# Nanobody mutations against a plasmid stabilization system protein

The target was a plasmid stabilization system protein from Euryarchaeota.

Target sequence: MTWEIILTPGAERDLKNLPKADGKRIVDELTGLANEPYPRSCVKKLKGHKSMPLYSYRVGQYRIIMTIEDNVMVLFIIEIGGRGKIYRKY

Starting nanobody, numbered sequentially along the chain: QLQLVESGGGLVQAGGSMRLSCAASGSIDGYFMGWHRQAPGKQRELVAAIIVGFTNYDDSVKGRFTISRDNTKNTVYLQMNSLKVEDTAVYYCARGNSLRGPFAYWGQGTQVTVSS

Folding the sequences together gives this model.
């Protein structure tokens, strides 16, 4: 069972602006997540987003914000950022 | 429905170069894109993949092949240099979910034949 990963334009920009080693690690971790049969078990649901549930995935000091679309098996990557920035925003 | 159309294949002598193109009918922004190849009697194997500026290559092509993309043209390229007879295969463009596969959408393929 394999999930598709789609990056928003914002997430693409976030990834491009990271140091190359960090960006590569994040891409590898997202690949691993997409190969999980149950990605929901690997991510943390964020509070306060009833109309559009959001989830976070940790890679080192970075957090990756996504939606999970079970019906089409898609992980939609919304934002990638440092822990402090993500915590304040989400 | 997404369509991927490969072009640029053909006959080339060993040591030569060739550039493959993959035109997508829709946006490839934010997707993992890749090239696979299938030699006669063999399983299809990943050659190269790209997401944003991050790439992965099969060890057999590192240093010789370069994957690139132009999102404004919805096109993925494979530049193949220092070609060897063992590179002979049908090359497929694909869209998927990782730098290693599996991929979900495939083109029809383009034949590359390397003669000695």
């Amino acid at each position: 069972m394999t999930w598709e990963i789609i990056l928003t334009p914002g997430a693409e920009r976030d990834l491009k602006n990271l140091p190359k080693a960090d960006g590569k690690r994040i891409v590898d971790e997202l690949t691993g997540l997409a190969n999980e049969p149950y990605p929901r078990s690997c991510v943390k649901k964020l509070k306060g987003h009833k109309s559009m549930p959001l989830y976070s995935y940790r890679v080192g000091q970075y957090r990756i914000i996504m939606t999970i679309e079970d019906n089409v098996m898609v992980l939609f990557i919304i934002e990638i950022g440092g822990r402090g920035k993500i915590y304040r925003k989400y | 429905q997404l369509q991927l159309v490969e072009s640029g294949g053909g006959l080339v002598q060993a040591g030569g170069s060739m550039r493959l193109s993959c035109a997508a009918s829709g946006s490839i922004d934010g997707y993992f894109m890749g090239w696979h190849r299938q030699a006669p009697g063999k399983q299809r194997e990943l050659v190269a993949a790209i997401i944003v500026g991050f790439t992965n290559y099969d060890d057999s092509v590192k240093g010789r092949f370069t994957i690139s993309r132009d999102n404004t043209k919805n096109t993925v390229y494979l530049q193949m240099n220092s070609l060897k007879v063992e590179d002979t295969a049908v090359y497929y463009c694909a869209r998927g979910n990782s730098l290693r596969g599996p991929f979900a959408y495939w083109g029809q393929g383009t034949q590359v034949t390397v003669s000695s």

Every structure, and every gain, loss or lack of change, was estimated by computation rather than measured.

## Trial 1

With Phe32→Tyr in the binder's CDR1, the modelled interface deteriorated. The mutation added only a hydroxyl, but neither this variant nor the starting design could be placed reliably on the target, so no contact explained the result.

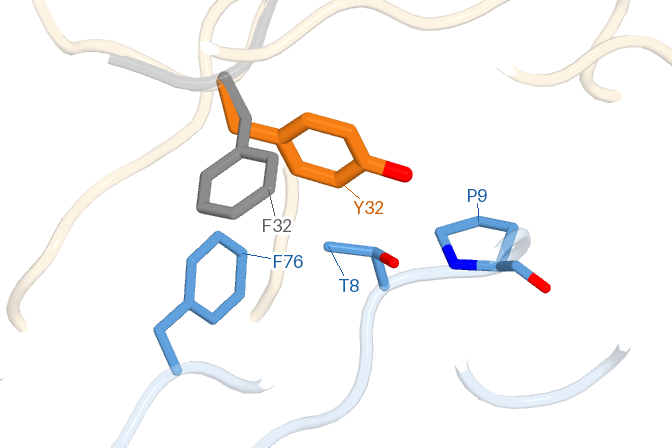
Phe32→Tyr near target Thr8, Pro9 and Phe76, with the old binder laid onto the new pose, the old side chain gray, the new one orange and target residues blue. Each close-up shows one of several predicted models, with close polar atoms joined by dashes; some don't hold up in repeat predictions, and the text doesn't count them.

## Trial 2

Phe32→Ser/Thr55→Val/Arg100→Glu was predicted to be harmful. It removed a ring from CDR1 and a hydroxyl from CDR2, and reversed a charge in CDR3. The binding mode stayed uncertain, and the effects could not be separated.

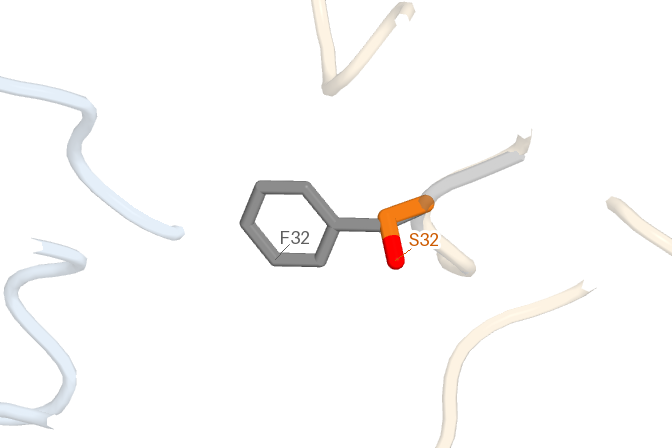
Phe32→Ser, with the old binder laid onto the new pose and no target residue close enough to draw.

## Trial 3

The CDR3 variant Ser98→Leu was predicted to bind more weakly than the starting design. The larger, nonpolar side chain produced no dependable complex to interpret.

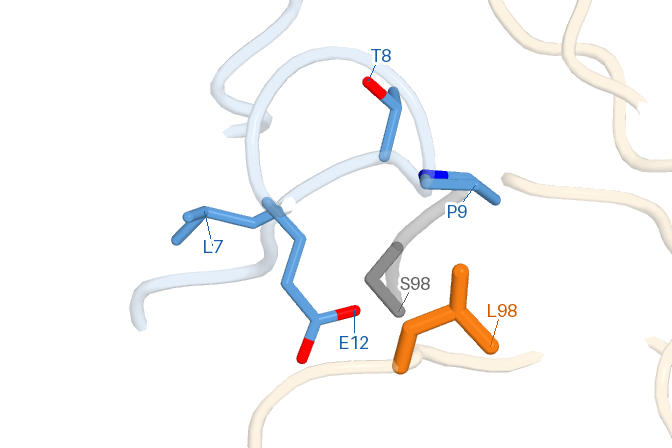
Ser98→Leu near target Leu7, Thr8, Pro9 and Glu12, with the old binder laid onto the new pose.

## Trial 4

Asp29→Tyr in CDR1 made the modelled interface deteriorate. Trading a negative charge for an aromatic ring left the binder's placement unresolved.

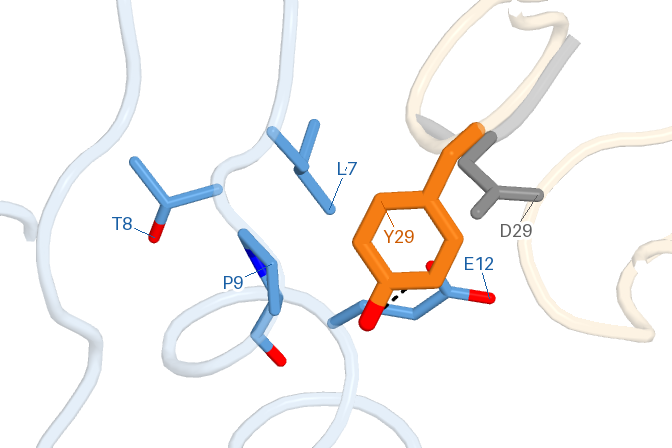
Asp29→Tyr beside target Leu7, Thr8, Pro9 and Glu12.

## Trial 5

For Gly30→Lys/Arg100→Leu, the prediction was weaker binding. CDR1 gained a positive charge and CDR3 lost one, again without trustworthy contacts. The starting design remained the incumbent.

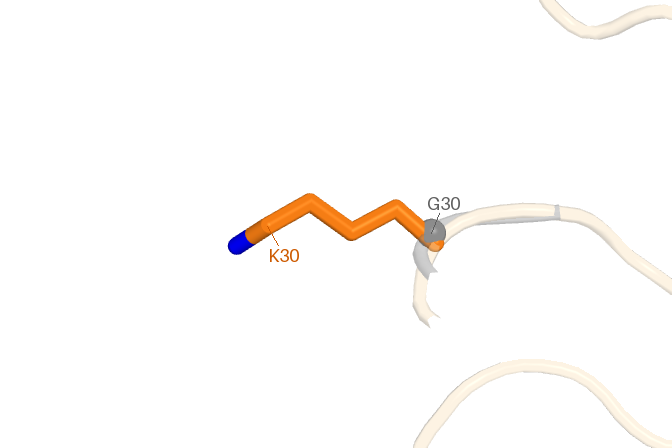
Gly30→Lys, with the old binder laid onto the new pose and no target residue within drawing range.

## Trial 6

With Phe54→Tyr in CDR2, the modelled interface improved, and the variant became the incumbent. The previously unsettled binder now had a defined position. Tyr54 hydrogen-bonded to the backbone of target Leu15 and lay against the helical target residues Gly23, Lys24 and Val27. Since only a hydroxyl had been added, its hydrogen bond probably anchored the ring on this surface.

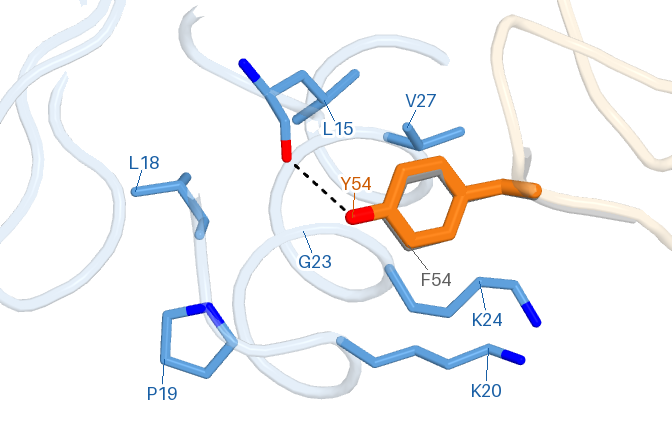
Phe54→Tyr among target Leu15, Gly23, Lys24 and Val27.

## Trial 7

Tyr54→His was predicted to be very harmful. The binder no longer docked convincingly. Histidine can form hydrogen bonds, but it was probably too short to reach the backbone of target Leu15 while covering the neighbouring helix.

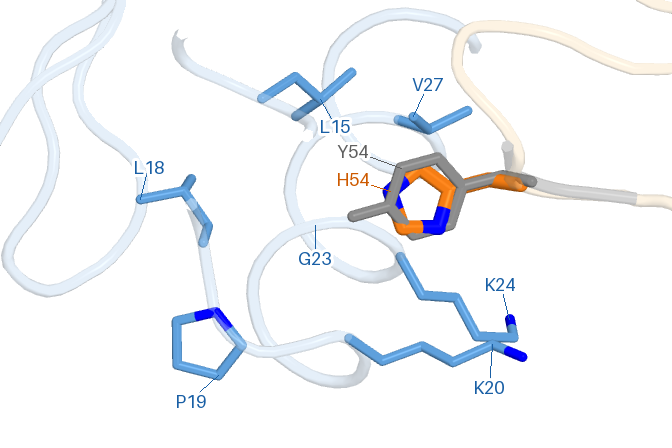
Tyr54→His among target Leu15, Gly23, Lys24 and Val27.

## Trial 8

The Asp29→Lys variant was predicted to bind far more weakly. Binder Asp29 had been close to the similarly charged target Glu12, so lysine might have supplied an attraction. Instead the placement became unreliable, a result that charge pairing did not explain.

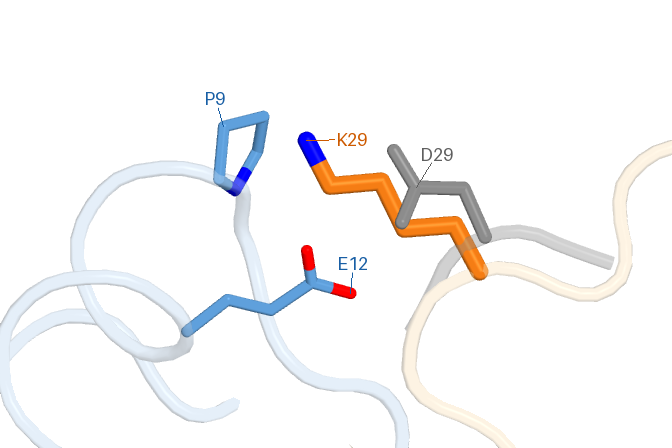
Asp29→Lys near target Pro9 and Glu12, with the variant laid onto the earlier design's pose.

## Trial 9

Under Val52→Asp/Asn97→Gly/Arg100→Gln, the modelled interface deteriorated sharply. In the incumbent, CDR2 Val52 rested against target Glu12 and Lys16. In CDR3, Asn97 hydrogen-bonded to target Thr2, Asn35 and the Trp3 backbone, while Arg100 formed a salt bridge with target Asp28. The variant had no clear binding mode. Putting an acid beside Glu12 or removing the salt bridge could have contributed, but neither was tested alone.

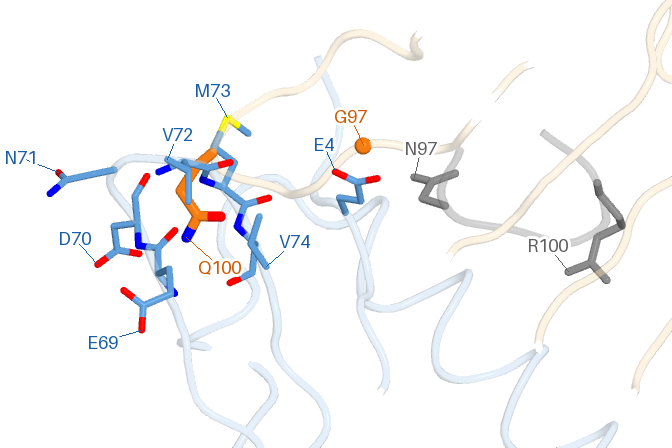
Asn97→Gly/Arg100→Gln with target Glu4 and Glu69 through Val74, the variant laid onto the earlier design's pose.

## Trial 10

Asp29→Ala/Ala104→His was predicted to be helpful, and both mutations joined Tyr54 in the incumbent. Ala29 only grazed target Leu7 and Glu12, and no longer presented a like charge to the latter. In CDR3, Ala104 had made no lasting contact, whereas His104 hydrogen-bonded to target Thr2. Either change could have driven the gain. Given the earlier tyrosine and lysine results, position 29 may have suited a small, neutral residue.

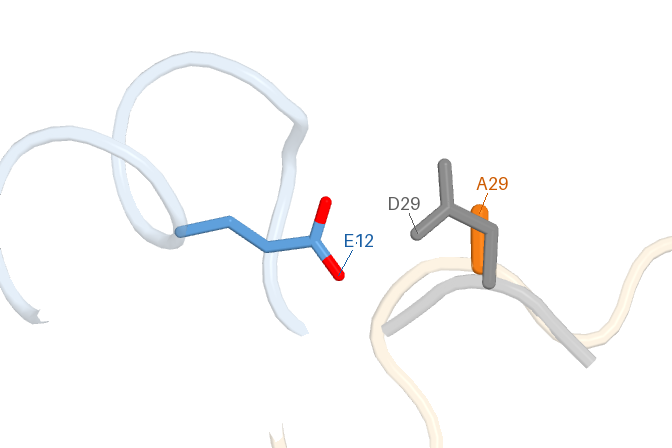
Asp29→Ala beside target Glu12.

## Trial 11

Gly30→Met in CDR1 led to much weaker predicted binding. The glycine's backbone had hydrogen-bonded to target Glu12 and to the backbone of target Leu7, in a strand. With methionine, the complex became uncertain. This close main-chain approach probably left little room for a long side chain.

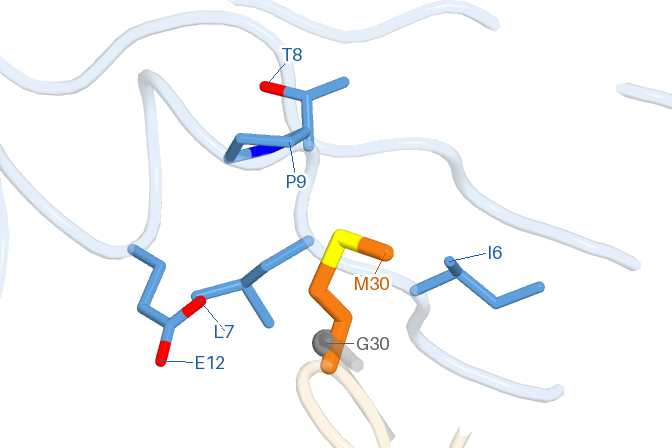
Gly30→Met near target Ile6, Leu7, Thr8, Pro9 and Glu12.

## Trial 12

With Ile51→Val/Asn97→Asp/His104→Asp, the modelled interface deteriorated greatly. CDR2 Ile51 had touched target Val27, Asn97 had hydrogen-bonded to target Asn35 and the Trp3 backbone, and His104 to target Thr2. No reliable arrangement remained. Shortening the isoleucine may have loosened packing, and the aspartates removed side-chain hydrogen-bond donors, but the individual costs were unknown.

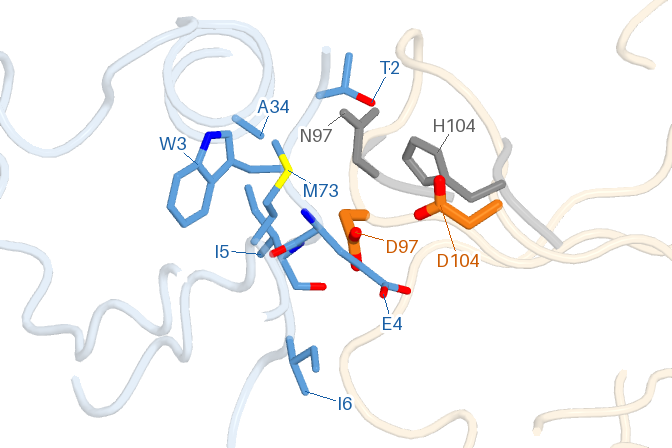
Asn97→Asp/His104→Asp near target Thr2, Trp3, Glu4 and Ala34, with the variant laid onto the earlier design's pose.

## Trial 13

Tyr54→Asn/Ser98→Asn was predicted to be strongly harmful. Besides its hydrogen bond, Tyr54 had nestled against target Leu15, Lys20, Gly23, Lys24 and Val27, while binder Ser98 met target Thr31. The variant could not be positioned with confidence. Asparagine was probably too small to replace the ring, although the mutation at 98 may also have mattered.

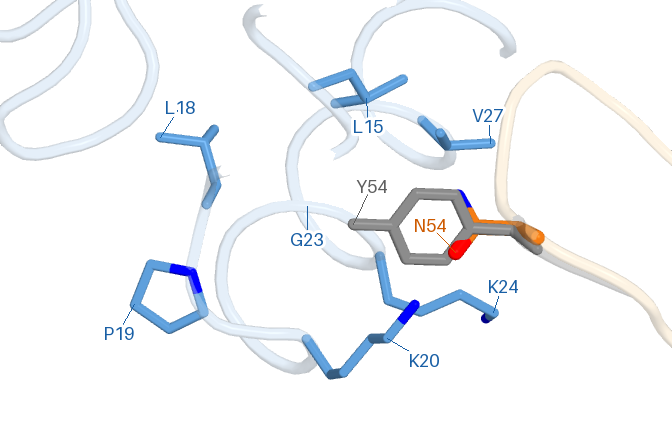
Tyr54→Asn among target Leu15, Lys20, Gly23, Lys24 and Val27, with the variant laid onto the earlier design's pose.

## Trial 14

A binder carrying Phe32→Tyr/Tyr54→Phe/Arg95→Lys was predicted to bind far more weakly. Phe32 had made nonpolar contact with target Ile5 and Val27, and CDR3 Arg95 had formed a salt bridge with target Glu4. Although each mutation was conservative, together they left the docking ambiguous. Loss of the Tyr54 hydroxyl was a plausible cause, given trial 6, but Phe32→Tyr had also been unfavorable alone.

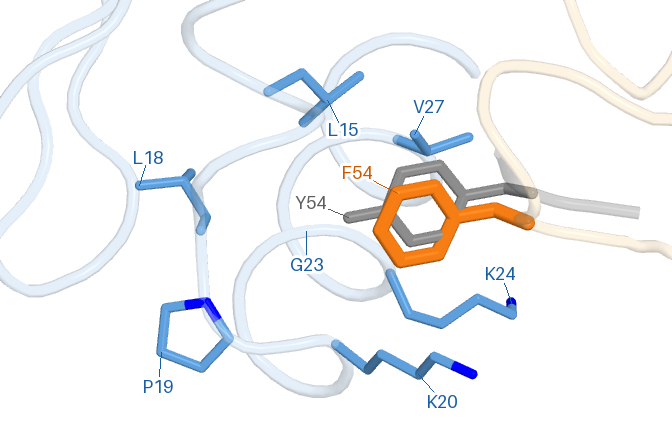
Tyr54→Phe among target Leu15, Lys20, Gly23, Lys24 and Val27.

## Trial 15

Pro102→Glu in CDR3 gave tighter predicted binding and was carried forward. Both residues lay against target Thr2, and the glutamate gained no salt bridge. The new contact appeared elsewhere, between binder Leu99 and target Lys24. Removing proline's backbone constraint may have let the loop settle differently.

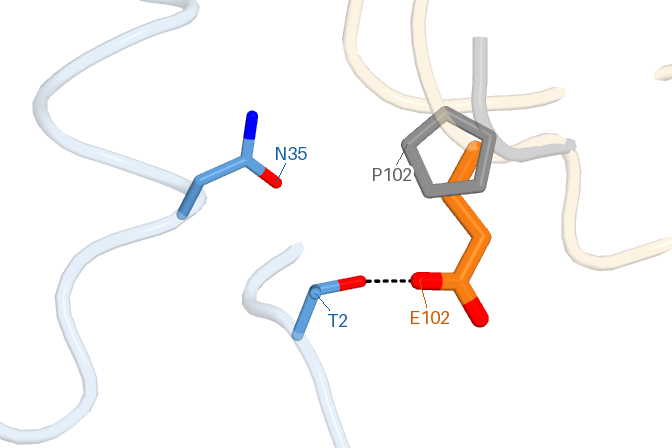
Pro102→Glu near target Thr2 and Asn35.

## Trial 16

After Asn56→Lys/Glu102→Asn/His104→Ala, the modelled interface deteriorated markedly. CDR2 position 56, previously without a steady partner, only brushed target Thr31. Asn102 made glancing contact with target Met1 and Thr2, where Glu102 had rested against Thr2. Ala104 lost the hydrogen bond to that threonine, and binder Leu99 lost its contact with target Lys24. A looser hold on the target's N-terminus plausibly contributed.

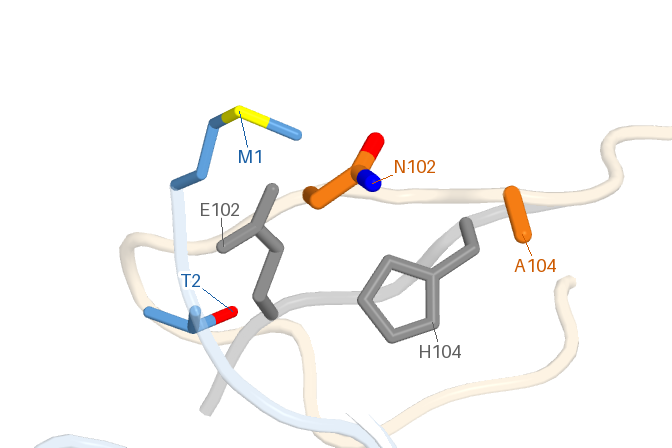
Glu102→Asn/His104→Ala near target Met1 and Thr2, with the old binder laid onto the new pose.

## Trial 17

The CDR3 variant Asn97→Gly/Ser98→Ala/Leu99→Phe was predicted to bind far more tightly and became the incumbent. Asn97 had hydrogen-bonded to target Thr2, Asn35 and the Trp3 backbone and had touched Ala34, whereas Gly97 only skimmed Trp3 and Ile5. Ala98 kept serine's contact with target Thr31. Phe99 retained leucine's contacts with target Lys24 and Val27 and also reached Thr31, to which its backbone hydrogen-bonded.

Nearby contacts shifted too. Binder Arg100 now leaned on target Thr31, and its backbone hydrogen-bonded to Asn35. Binder Glu102 exchanged packing against target Thr2 for a hydrogen bond from its own backbone. His104 lost its earlier bond to Thr2, instead bonding to that residue's backbone and resting against target Glu4.

Glycine's flexibility and the larger ring may together have fitted the loop to the helix, but no mutation was isolated. The result also showed that Gly97, part of the unfavorable combination in trial 9, was acceptable in another setting.

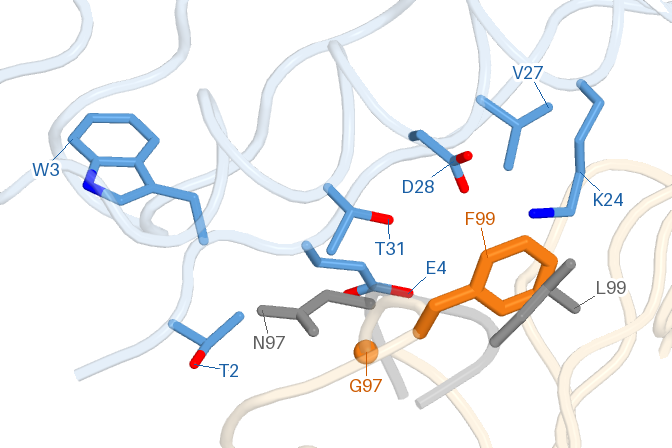
Leu99→Phe/Asn97→Gly near target Thr2, Trp3, Lys24, Val27 and Thr31.

## The final design

The best design came from trial 17 and carried Asp29→Ala/Phe54→Tyr/Asn97→Gly/Ser98→Ala/Leu99→Phe/Pro102→Glu/Ala104→His. It had a confidently modelled interface and was predicted to bind far more tightly than the start.

Final sequence: QLQLVESGGGLVQAGGSMRLSCAASGSIAGYFMGWHRQAPGKQRELVAAIIVGYTNYDDSVKGRFTISRDNTKNTVYLQMNSLKVEDTAVYYCARGGAFRGEFHYWGQGTQVTVSS

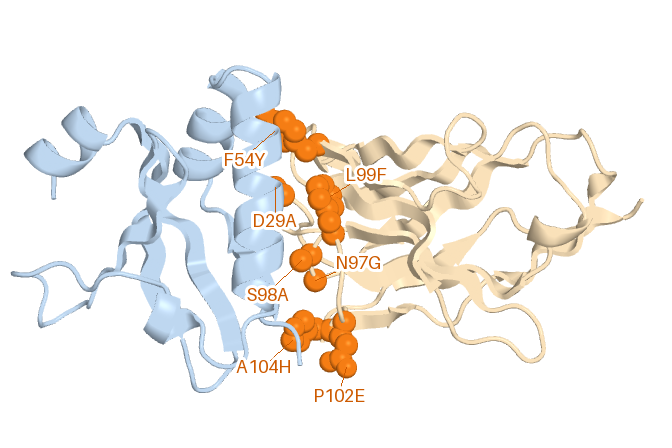
The whole final complex, with the target pale blue, the binder pale orange and side chains that differ from the start as orange spheres.

## What the target wanted from a binder

The predictions most clearly favored tyrosine at binder position 54, with its ring against target Gly23, Lys24 and Val27 and its hydroxyl reaching the Leu15 backbone. Nonpolar binder residues supported it: Phe32 and Ile51 at target Val27, and Val52 at target Glu12, Leu15 and Lys16. Along the target's strand, binder Gly30 allowed backbone pairing with Leu7, and Tyr31, which was never varied, covered Glu4 and Ile6. A small, neutral residue appeared to suit position 29.

In CDR3, the predictions favored small residues at 97 and 98 combined with phenylalanine at 99, against the target helix around Thr31. They also favored glutamate over proline at 102, and designs with a hydrogen-bonding histidine at 104 near target Thr2.

Single mutations argued against histidine or phenylalanine at 54, methionine at 30, and lysine at 29. Tyrosine at 29 or 32 and leucine at 98 were also disfavored, though tested alone only while the binding mode was uncertain. Aspartate at 52, 97 or 104 appeared only in unfavorable combinations, so the case for avoiding each was less direct.